# Variants of a minibinder against a Thalassolituus toxin

The target was a toxin from Thalassolituus.

Target sequence: MAHYSLTPAAQADLRHLKAYSDDRWGVRHTREYLMALRTSLQTLADNPGIGKHRPEVSASSYSFPFRRHVIYYLNADTGITIFAVLHKRMVPEKHLRSEV

Starting binder sequence: MSEDEREFQELFRRMEEIVRRLERRARTPEGLEEAGRYRRGLDILIGGQYIAGEFEEVVKDMSPEERERKERAYREMLRSNARRAIEAAMERR

Structure prediction before any mutation:
Amino acid sequence: MAHYSLTPAAQADLRHLKAYSDDRWGVRHTREYLMALRTSLQTLADNPGIGKHRPEVSASSYSFPFRRHVIYYLNADTGITIFAVLHKRMVPEKHLRSEV
Amino acid sequence: MSEDEREFQELFRRMEEIVRRLERRARTPEGLEEAGRYRRGLDILIGGQYIAGEFEEVVKDMSPEERERKERAYREMLRSNARRAIEAAMERR
Repeated sequence: MAHYSLTPAAQADLRHLKAYSDDRWGVRHTREYLMALRTSLQTLADNPGIGKHRPEVSASSYSFPFRRHVIYYLNADTGITIFAVLHKRMVPEKHLRSEV
Repeated sequence: MSEDEREFQELFRRMEEIVRRLERRARTPEGLEEAGRYRRGLDILIGGQYIAGEFEEVVKDMSPEERERKERAYREMLRSNARRAIEAAMERR
């Protein structure tokens, strides 16, 4: 089973997502959304090639849509590193510069 | 949402109810371990289905050759996830 990790920036993205979703749809909805996201992240870590390659961000960058968000990750030998989780309307290229 | 997608969502909802019942009834270490195995198996299946549900958006701008490669990768992922889910639910430690 491959591993995944989140950068501090991706962790902050999830905290903002949680706060926004709790306020808009309530804590039960948010918990279900985050659980679904967690299981999807494990599937991405086990199958990193199923995302879309994003060489314009960096050579190892990939993206994967998940509901209203897009997951951005780096593919490495032993797993993936998630560096952003952004709402789809917030995805102009300039917000995604990889400076890991 | 297609009819097949609706049928799969209903199946997963029913599987979730079964796993929750096992978790609620578990009173022994063996019962807790069994419920945990079935929970892991269900999570594997659901994760694969969430990924598969995004396939069309992932491939929408791809060439026919790239789309075909992605389609094969997604089918292999779903088959592997089904096998791993069964192994997680049924394997003793």

All structures and all gains or losses in binding described here were computed, and none was checked by experiment.

## Trial 1: Glu54 to Leu

Changing Glu54 to Leu, in the binder's second helix, made predicted affinity much lower. The glutamate had rested against target Phe64, Pro65 and Phe66 while hydrogen bonding to the backbone of Arg67. The variant could not be placed reliably on the target. Leucine might seem suited to those nonpolar neighbours, but its side chain cannot make the hydrogen bond, which may have been the important loss.

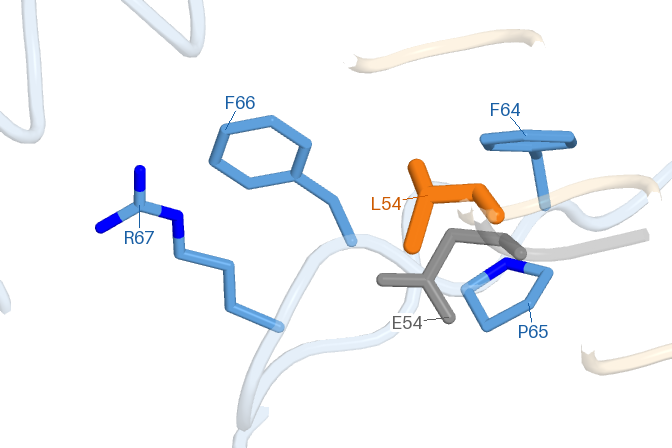
Glu54 to Leu overlaid on the parent's pose, with the old side chain gray, the new one orange, and target Phe64, Pro65, Phe66 and Arg67 blue. Here and below, any dashes link polar atoms that lie close in one sampled model; only those that persist from model to model count as bonds in the text.

## Trial 2: Asp43 to Pro and Arg84 to Tyr

Together, Asp43 to Pro and Arg84 to Tyr were expected to reduce affinity sharply. In the parent, Asp43 on helix 2 lay against target Thr39, and Arg84 on helix 3 formed a salt bridge with target Asp46. No dependable complex emerged for the variant. Proline tends to disrupt a helix and tyrosine carries no positive charge, so either mutation could have been responsible.

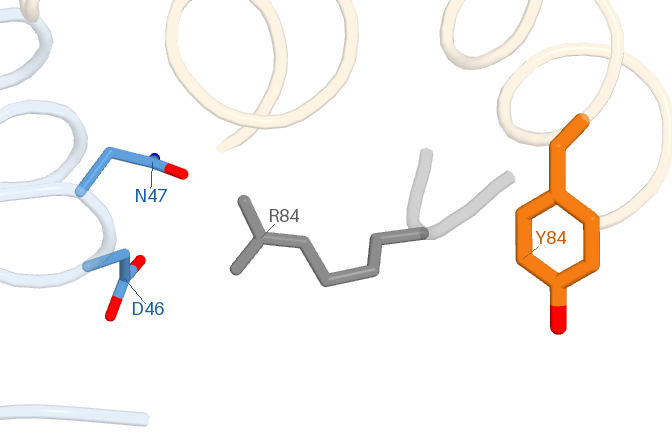
Arg84 to Tyr superimposed on the parent's pose, beside target Asp46 and Asn47.

## Trial 3: Ile51 to Leu and Ala73 to Phe

With Ile51 to Leu and Ala73 to Phe, predicted affinity was far lower. Binder Ile51 had nestled among target Ser40, Thr43, Ile50 and Phe64, while Ala73, on helix 3, only grazed that same Ile50. Reshaping one side chain and enlarging the other may have crowded this patch, but the variant's placement was too uncertain to show it.

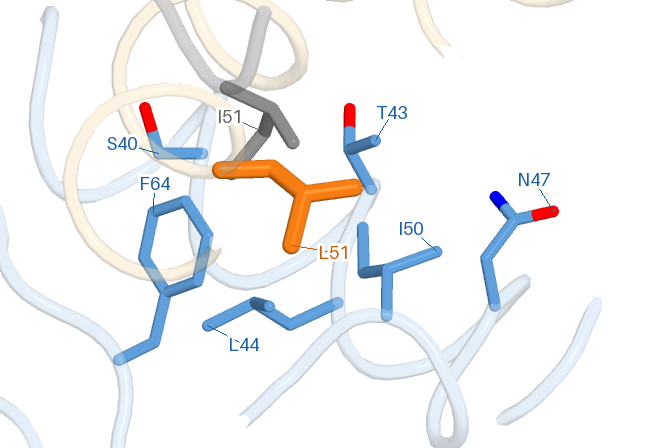
Ile51 to Leu laid onto the parent's pose, among target Ser40, Thr43, Leu44, Asn47, Ile50 and Phe64.

## Trial 4: Tyr50 to Ser and Val58 to Ala

The helix 2 pair Tyr50 to Ser and Val58 to Ala gave much lower predicted affinity. The tyrosine had covered target Ala36 and Phe66, and the valine had met target Phe64 and Pro65. Both replacements are smaller and probably gave up useful nonpolar contact. The binding mode became uncertain, and the share of each mutation could not be separated.

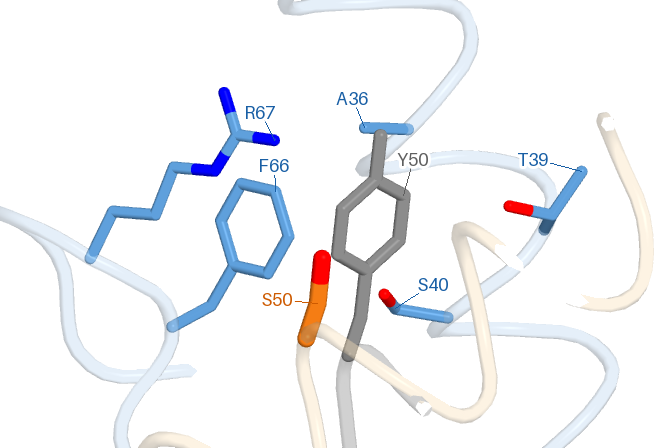
Tyr50 to Ser, with target Ala36, Thr39, Ser40, Phe66 and Arg67.

## Trial 5: Gly47 to Tyr

On its own, Gly47 to Tyr was expected to reduce affinity greatly. This glycine sat where helix 2 passed target Thr39, Ser40 and Thr43, making only faint contact. Such a site can look like a gap to fill, but glycine may instead be what lets two helices approach closely. The lack of a credible arrangement for the variant was consistent with there being no room for a ring.

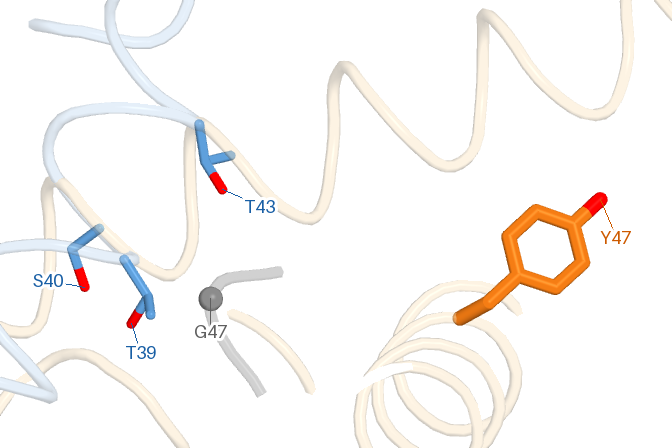
Gly47 to Tyr overlaid on the parent's pose, facing target Thr39, Ser40 and Thr43.

## Trial 6: Glu76 to Arg and Arg84 to Lys

Combining Glu76 to Arg with Arg84 to Lys, both on helix 3, gave higher predicted affinity, and the variant became the parent. Lys84 kept the salt bridge to target Asp46, and position 76 had no persistent target contact before or after. Elsewhere, binder Val58 gained contact with target Lys52, while binder Ile51 lost contact with target Ser40. Lysine's shorter reach or the charge reversal at 76 may have adjusted how the binder sat, but neither mutation could be credited alone.

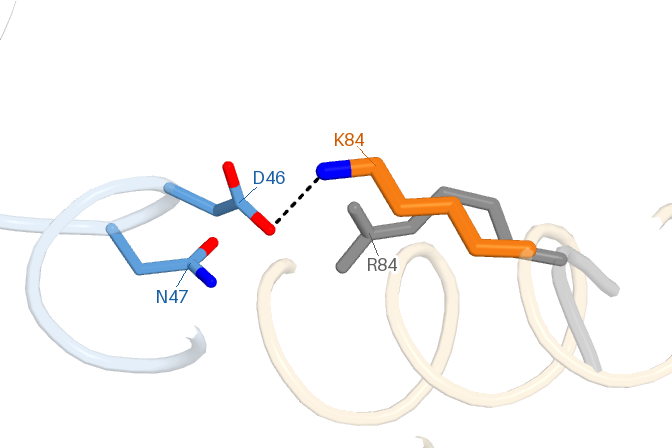
Arg84 to Lys, next to target Asp46 and Asn47.

## Trial 7: Val58 to Ile

Predicted affinity was lower than the new parent's after changing Val58 to Ile. Isoleucine still met target Phe64 and Pro65 but lost valine's contact with target Lys52. Both side chains are nonpolar and beta-branched, so the result suggested a site sensitive to size, with little use for an extra carbon.

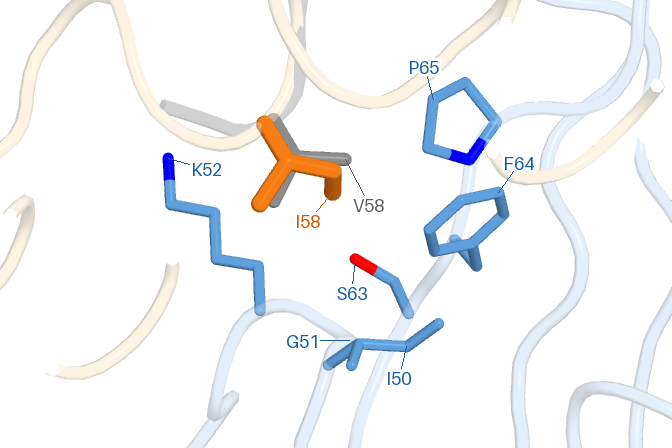
Val58 to Ile, with target residues including Lys52, Phe64 and Pro65.

## Trial 8: Gly47 to Ala and Lys84 to Arg

Gly47 to Ala, made along with Lys84 to Arg, was expected to reduce affinity. The new methyl group touched target Thr39 and Ser40, and the arginine lay against target Asp46 with the salt bridge intact. Binder Ile51 exchanged its contact with target Leu44 for one with Ser40. Added contact therefore did not mean a better fit: alanine may have nudged helix 2, arginine may have suited its site less well, or both.

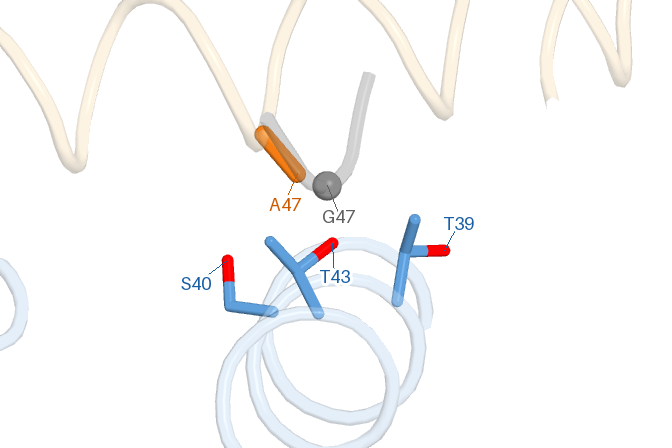
Gly47 to Ala, opposite target Thr39, Ser40 and Thr43.

## Trial 9: Gly47 to Asn and Lys84 to Asn

Introducing Gly47 to Asn and Lys84 to Asn left predicted affinity far lower. The first added a polar side chain where the binder skimmed target Thr39, Ser40 and Thr43, and the second removed the charge that paired with target Asp46. Crowding and a lost salt bridge were both plausible causes, though there was no trustworthy complex to inspect.

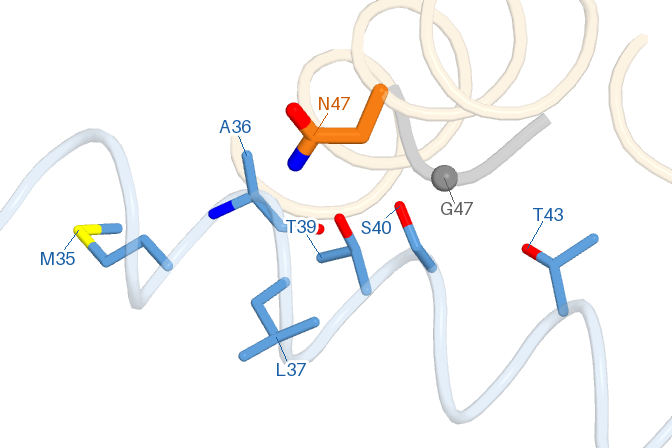
Gly47 to Asn laid onto the parent's pose, near target residues including Ala36, Thr39, Ser40 and Thr43.

## Trial 10: Lys84 to Tyr

The single mutation Lys84 to Tyr was expected to reduce affinity severely. The lysine had paired with target Asp46, and the variant had no well-defined position on the target. Tyrosine can donate a hydrogen bond but is neutral and bulky. With nothing else changed, the result pointed to a need for a flexible, positively charged side chain here.

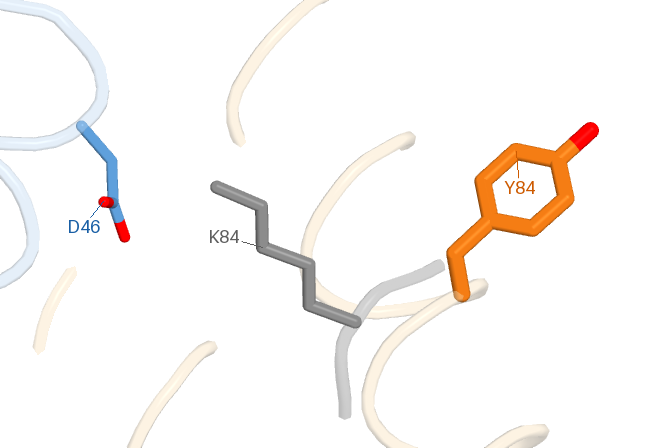
Lys84 to Tyr superimposed on the parent's pose, with target Asp46.

## Trial 11: Ile46 to Thr and Val58 to Asn

For Ile46 to Thr with Val58 to Asn, predicted affinity was much lower. On helix 2, Ile46 had only brushed target Thr39, whereas Val58 had sat against target Lys52, Phe64 and Pro65. Burying a polar amide without hydrogen-bond partners is costly, which made Asn58 the likelier cause. The variant's geometry was unreliable, however, and threonine could also have weakened the helix.

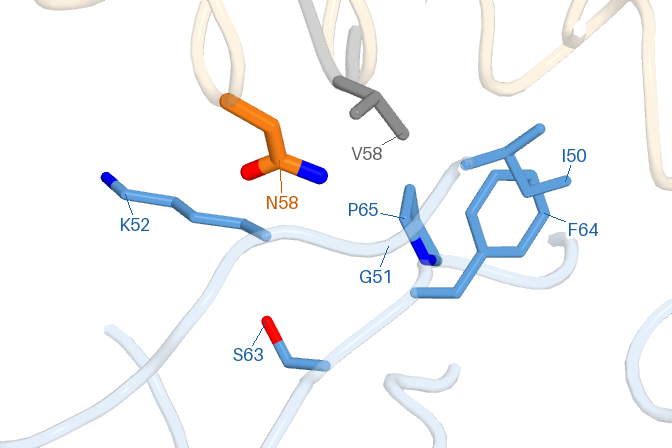
Val58 to Asn, shown with target residues including Lys52, Phe64 and Pro65.

## Trial 12: Glu57 to Phe

Mutating Glu57 to Phe on helix 2 lowered predicted affinity greatly. The glutamate had leaned on target Pro65 and formed a salt bridge with target Lys88. A phenyl ring could in principle stack on proline, but it cannot replace the negative charge. That loss may explain why no convincing binding mode was found.

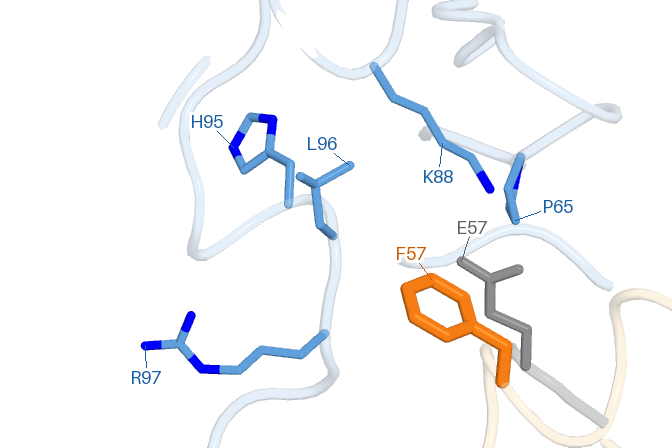
Glu57 to Phe, with target Pro65, Lys88, His95, Leu96 and Arg97.

## Trial 13: Ile46 to Leu

Ile46 to Leu was expected to enhance affinity and was carried forward into the parent. Like isoleucine, leucine made only glancing contact with target Thr39, and binder Tyr50 lost a contact with target Arg67. The contacts thus did not explain the gain. Leucine generally favors helices more than isoleucine does, so it may have steadied helix 2.

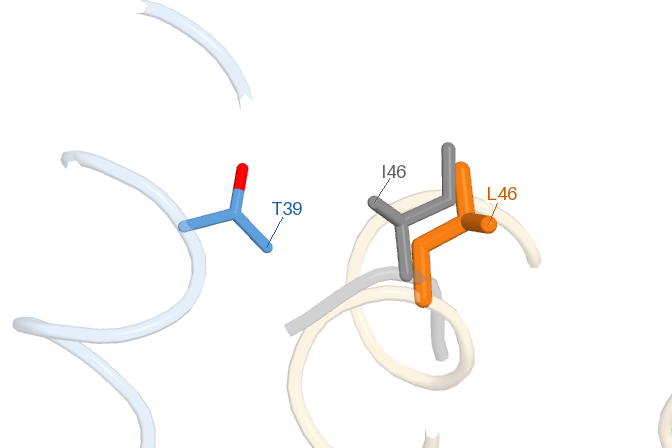
Ile46 to Leu, beside target Thr39.

## Trial 14: Gly53 to Glu

Changing Gly53 to Glu gave higher predicted affinity, and this variant became the parent. Neither residue made lasting contact with the target, so the effect was presumably indirect. Replacing a flexible glycine could have stiffened helix 2 next to binder Glu54, and the added charge might also have contributed at longer range.

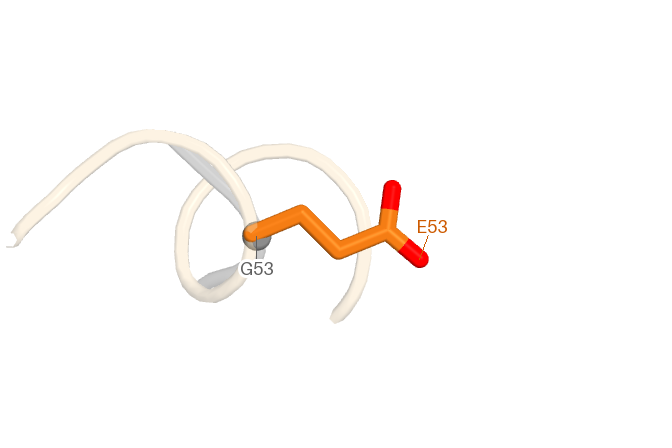
Gly53 to Glu, with no target residue near enough to be drawn.

## Trial 15: Tyr50 to Val

Tyr50 to Val was expected to reduce affinity. In the parent, the tyrosine spanned target Ala36, Thr39 and Phe66. Valine kept Phe66 and picked up target Ser40, but no longer reached Ala36 or Thr39. A short nonpolar side chain apparently covered this stretch between the target's helix and strand less well than the aromatic ring.

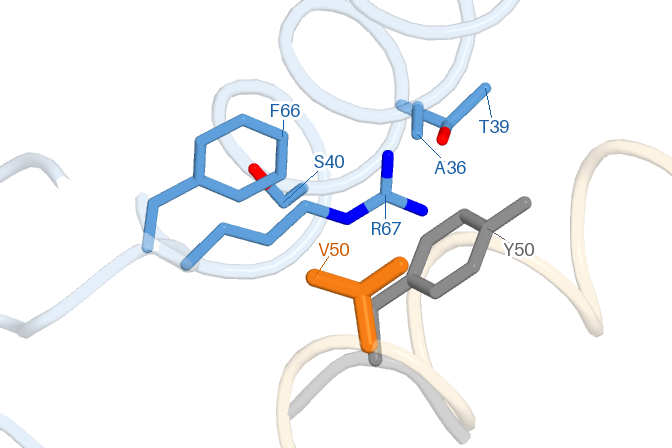
Tyr50 to Val, among target Ala36, Thr39, Ser40, Phe66 and Arg67.

## Trial 16: Lys84 to His

With Lys84 to His, predicted affinity fell far below the parent's. Histidine is shorter than lysine and mostly uncharged at neutral pH, so it probably could not sustain the salt bridge to target Asp46. As with tyrosine at this position, the complex could not be modelled with any certainty.

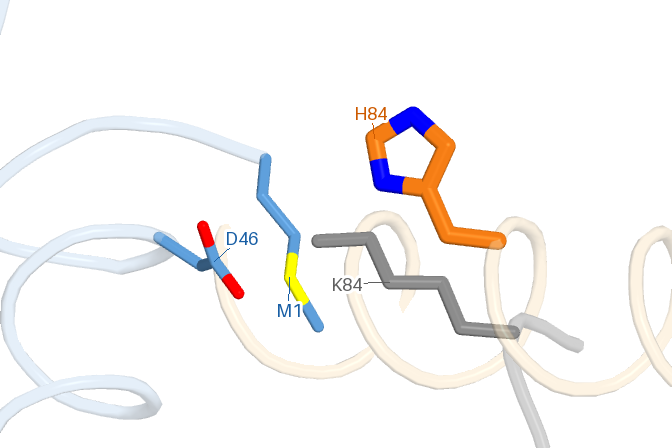
Lys84 to His overlaid on the parent's pose, with target Met1 and Asp46.

## Trial 17: Gly47 to Leu and Tyr50 to Trp

Pairing Gly47 to Leu with Tyr50 to Trp was expected to reduce affinity sharply. In this parent, the backbone of Gly47 hydrogen bonded to target Thr43, and Tyr50 lay across target Ala36, Thr39 and Phe66. The variant's placement was unresolved. Leucine may have held the helices apart, in keeping with the other replacements of Gly47, though the larger tryptophan could also have interfered.

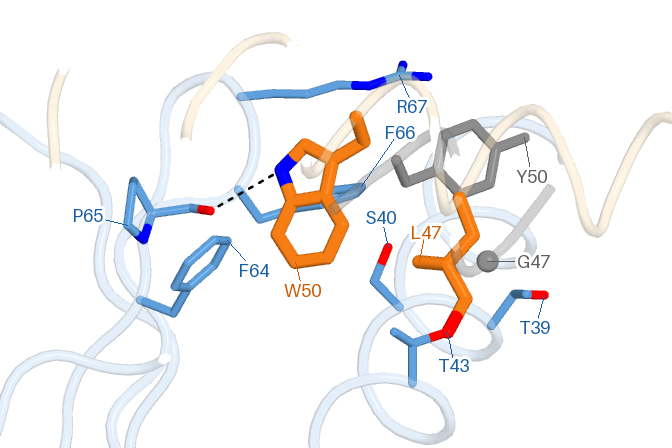
Tyr50 to Trp and Gly47 to Leu, with target residues including Thr39, Ser40, Thr43 and Phe66.

## Trial 18: Glu54 to Arg

Predicted affinity was far lower for Glu54 to Arg. Arginine preserved the contacts with target Phe64 and Pro65 and still hydrogen bonded to the backbone of target Arg67, but it rested against Arg67 instead of Phe66. It also brought a positive charge close to target Lys88, making repulsion a likely cause. Taken with the leucine variant, this suggested that the site favored an acidic group as well as close packing.

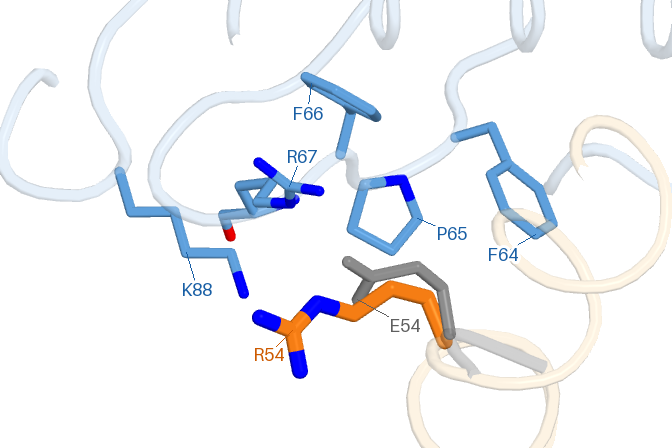
Glu54 to Arg, with target Phe64, Pro65, Phe66, Arg67 and Lys88.

## Trial 19: Lys70 to Met

Lys70 to Met, on helix 3, was expected to reduce affinity greatly. The lysine had donated hydrogen bonds to the backbone of Gly49 and Gly51 in a target loop. Methionine has a similar shape but no amino group, and the variant could not be positioned reliably. The charged tip therefore seemed to be the part that mattered.

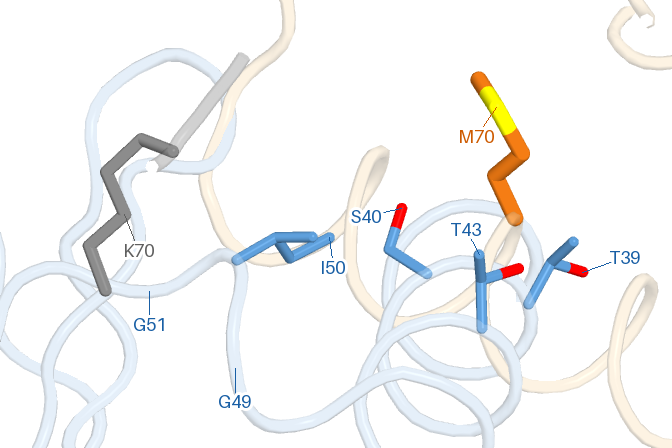
Lys70 to Met laid onto the parent's pose, with target residues including Gly49, Ile50 and Gly51.

## The best design and what the target favors

The best design was the variant from trial 14, with predicted affinity far higher than the start's and a confidently modelled interface. It carried Ile46 to Leu, Gly53 to Glu, Glu76 to Arg and Arg84 to Lys.

Final binder sequence: MSEDEREFQELFRRMEEIVRRLERRARTPEGLEEAGRYRRGLDILLGGQYIAEEFEEVVKDMSPEERERKERAYRRMLRSNARKAIEAAMERR

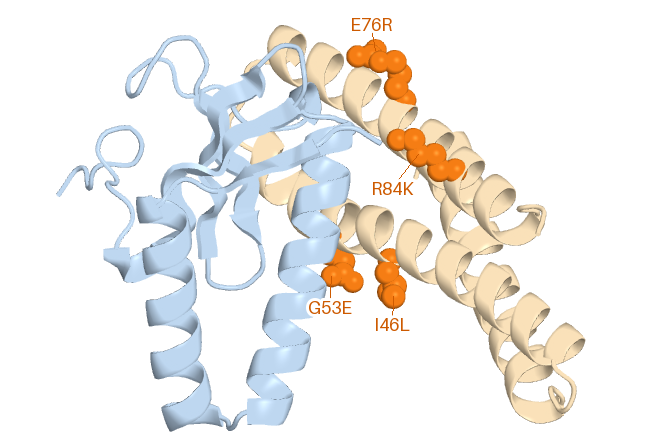
The whole final complex, with the target pale blue, the binder pale orange and the side chains that differ from the start as orange spheres.

Along binder helix 2, the predictions favor closely fitted packing. That means an aromatic Tyr50 over target Ala36, Thr39 and Phe66, a branched Ile51 among target Thr43, Leu44, Ile50 and Phe64, and a compact Val58 against target Phe64 and Pro65. The case for Ile51 is less direct, since it was never changed alone. Binder position 47 is best left as glycine, with its backbone close to target Thr43.

Around that core, they favor specific polar partners: binder Glu54 for the backbone of target Arg67, Glu57 for target Lys88, Lys70 for the backbone of target Gly49 and Gly51, and a positive residue at 84, lysine in the best design, for target Asp46. Binder Met62 against target Lys52 and binder Met77 against target Thr43 and Asn47 completed the modelled interface but were not varied.

The predictions argue against adding bulk at binder position 47, shrinking 50, resizing 58, or removing the charges at 54, 57, 70 and 84. They favor keeping those contacts intact and placing helix-friendly residues nearby, as with Leu46 and Glu53, where there is little or no direct contact with the target.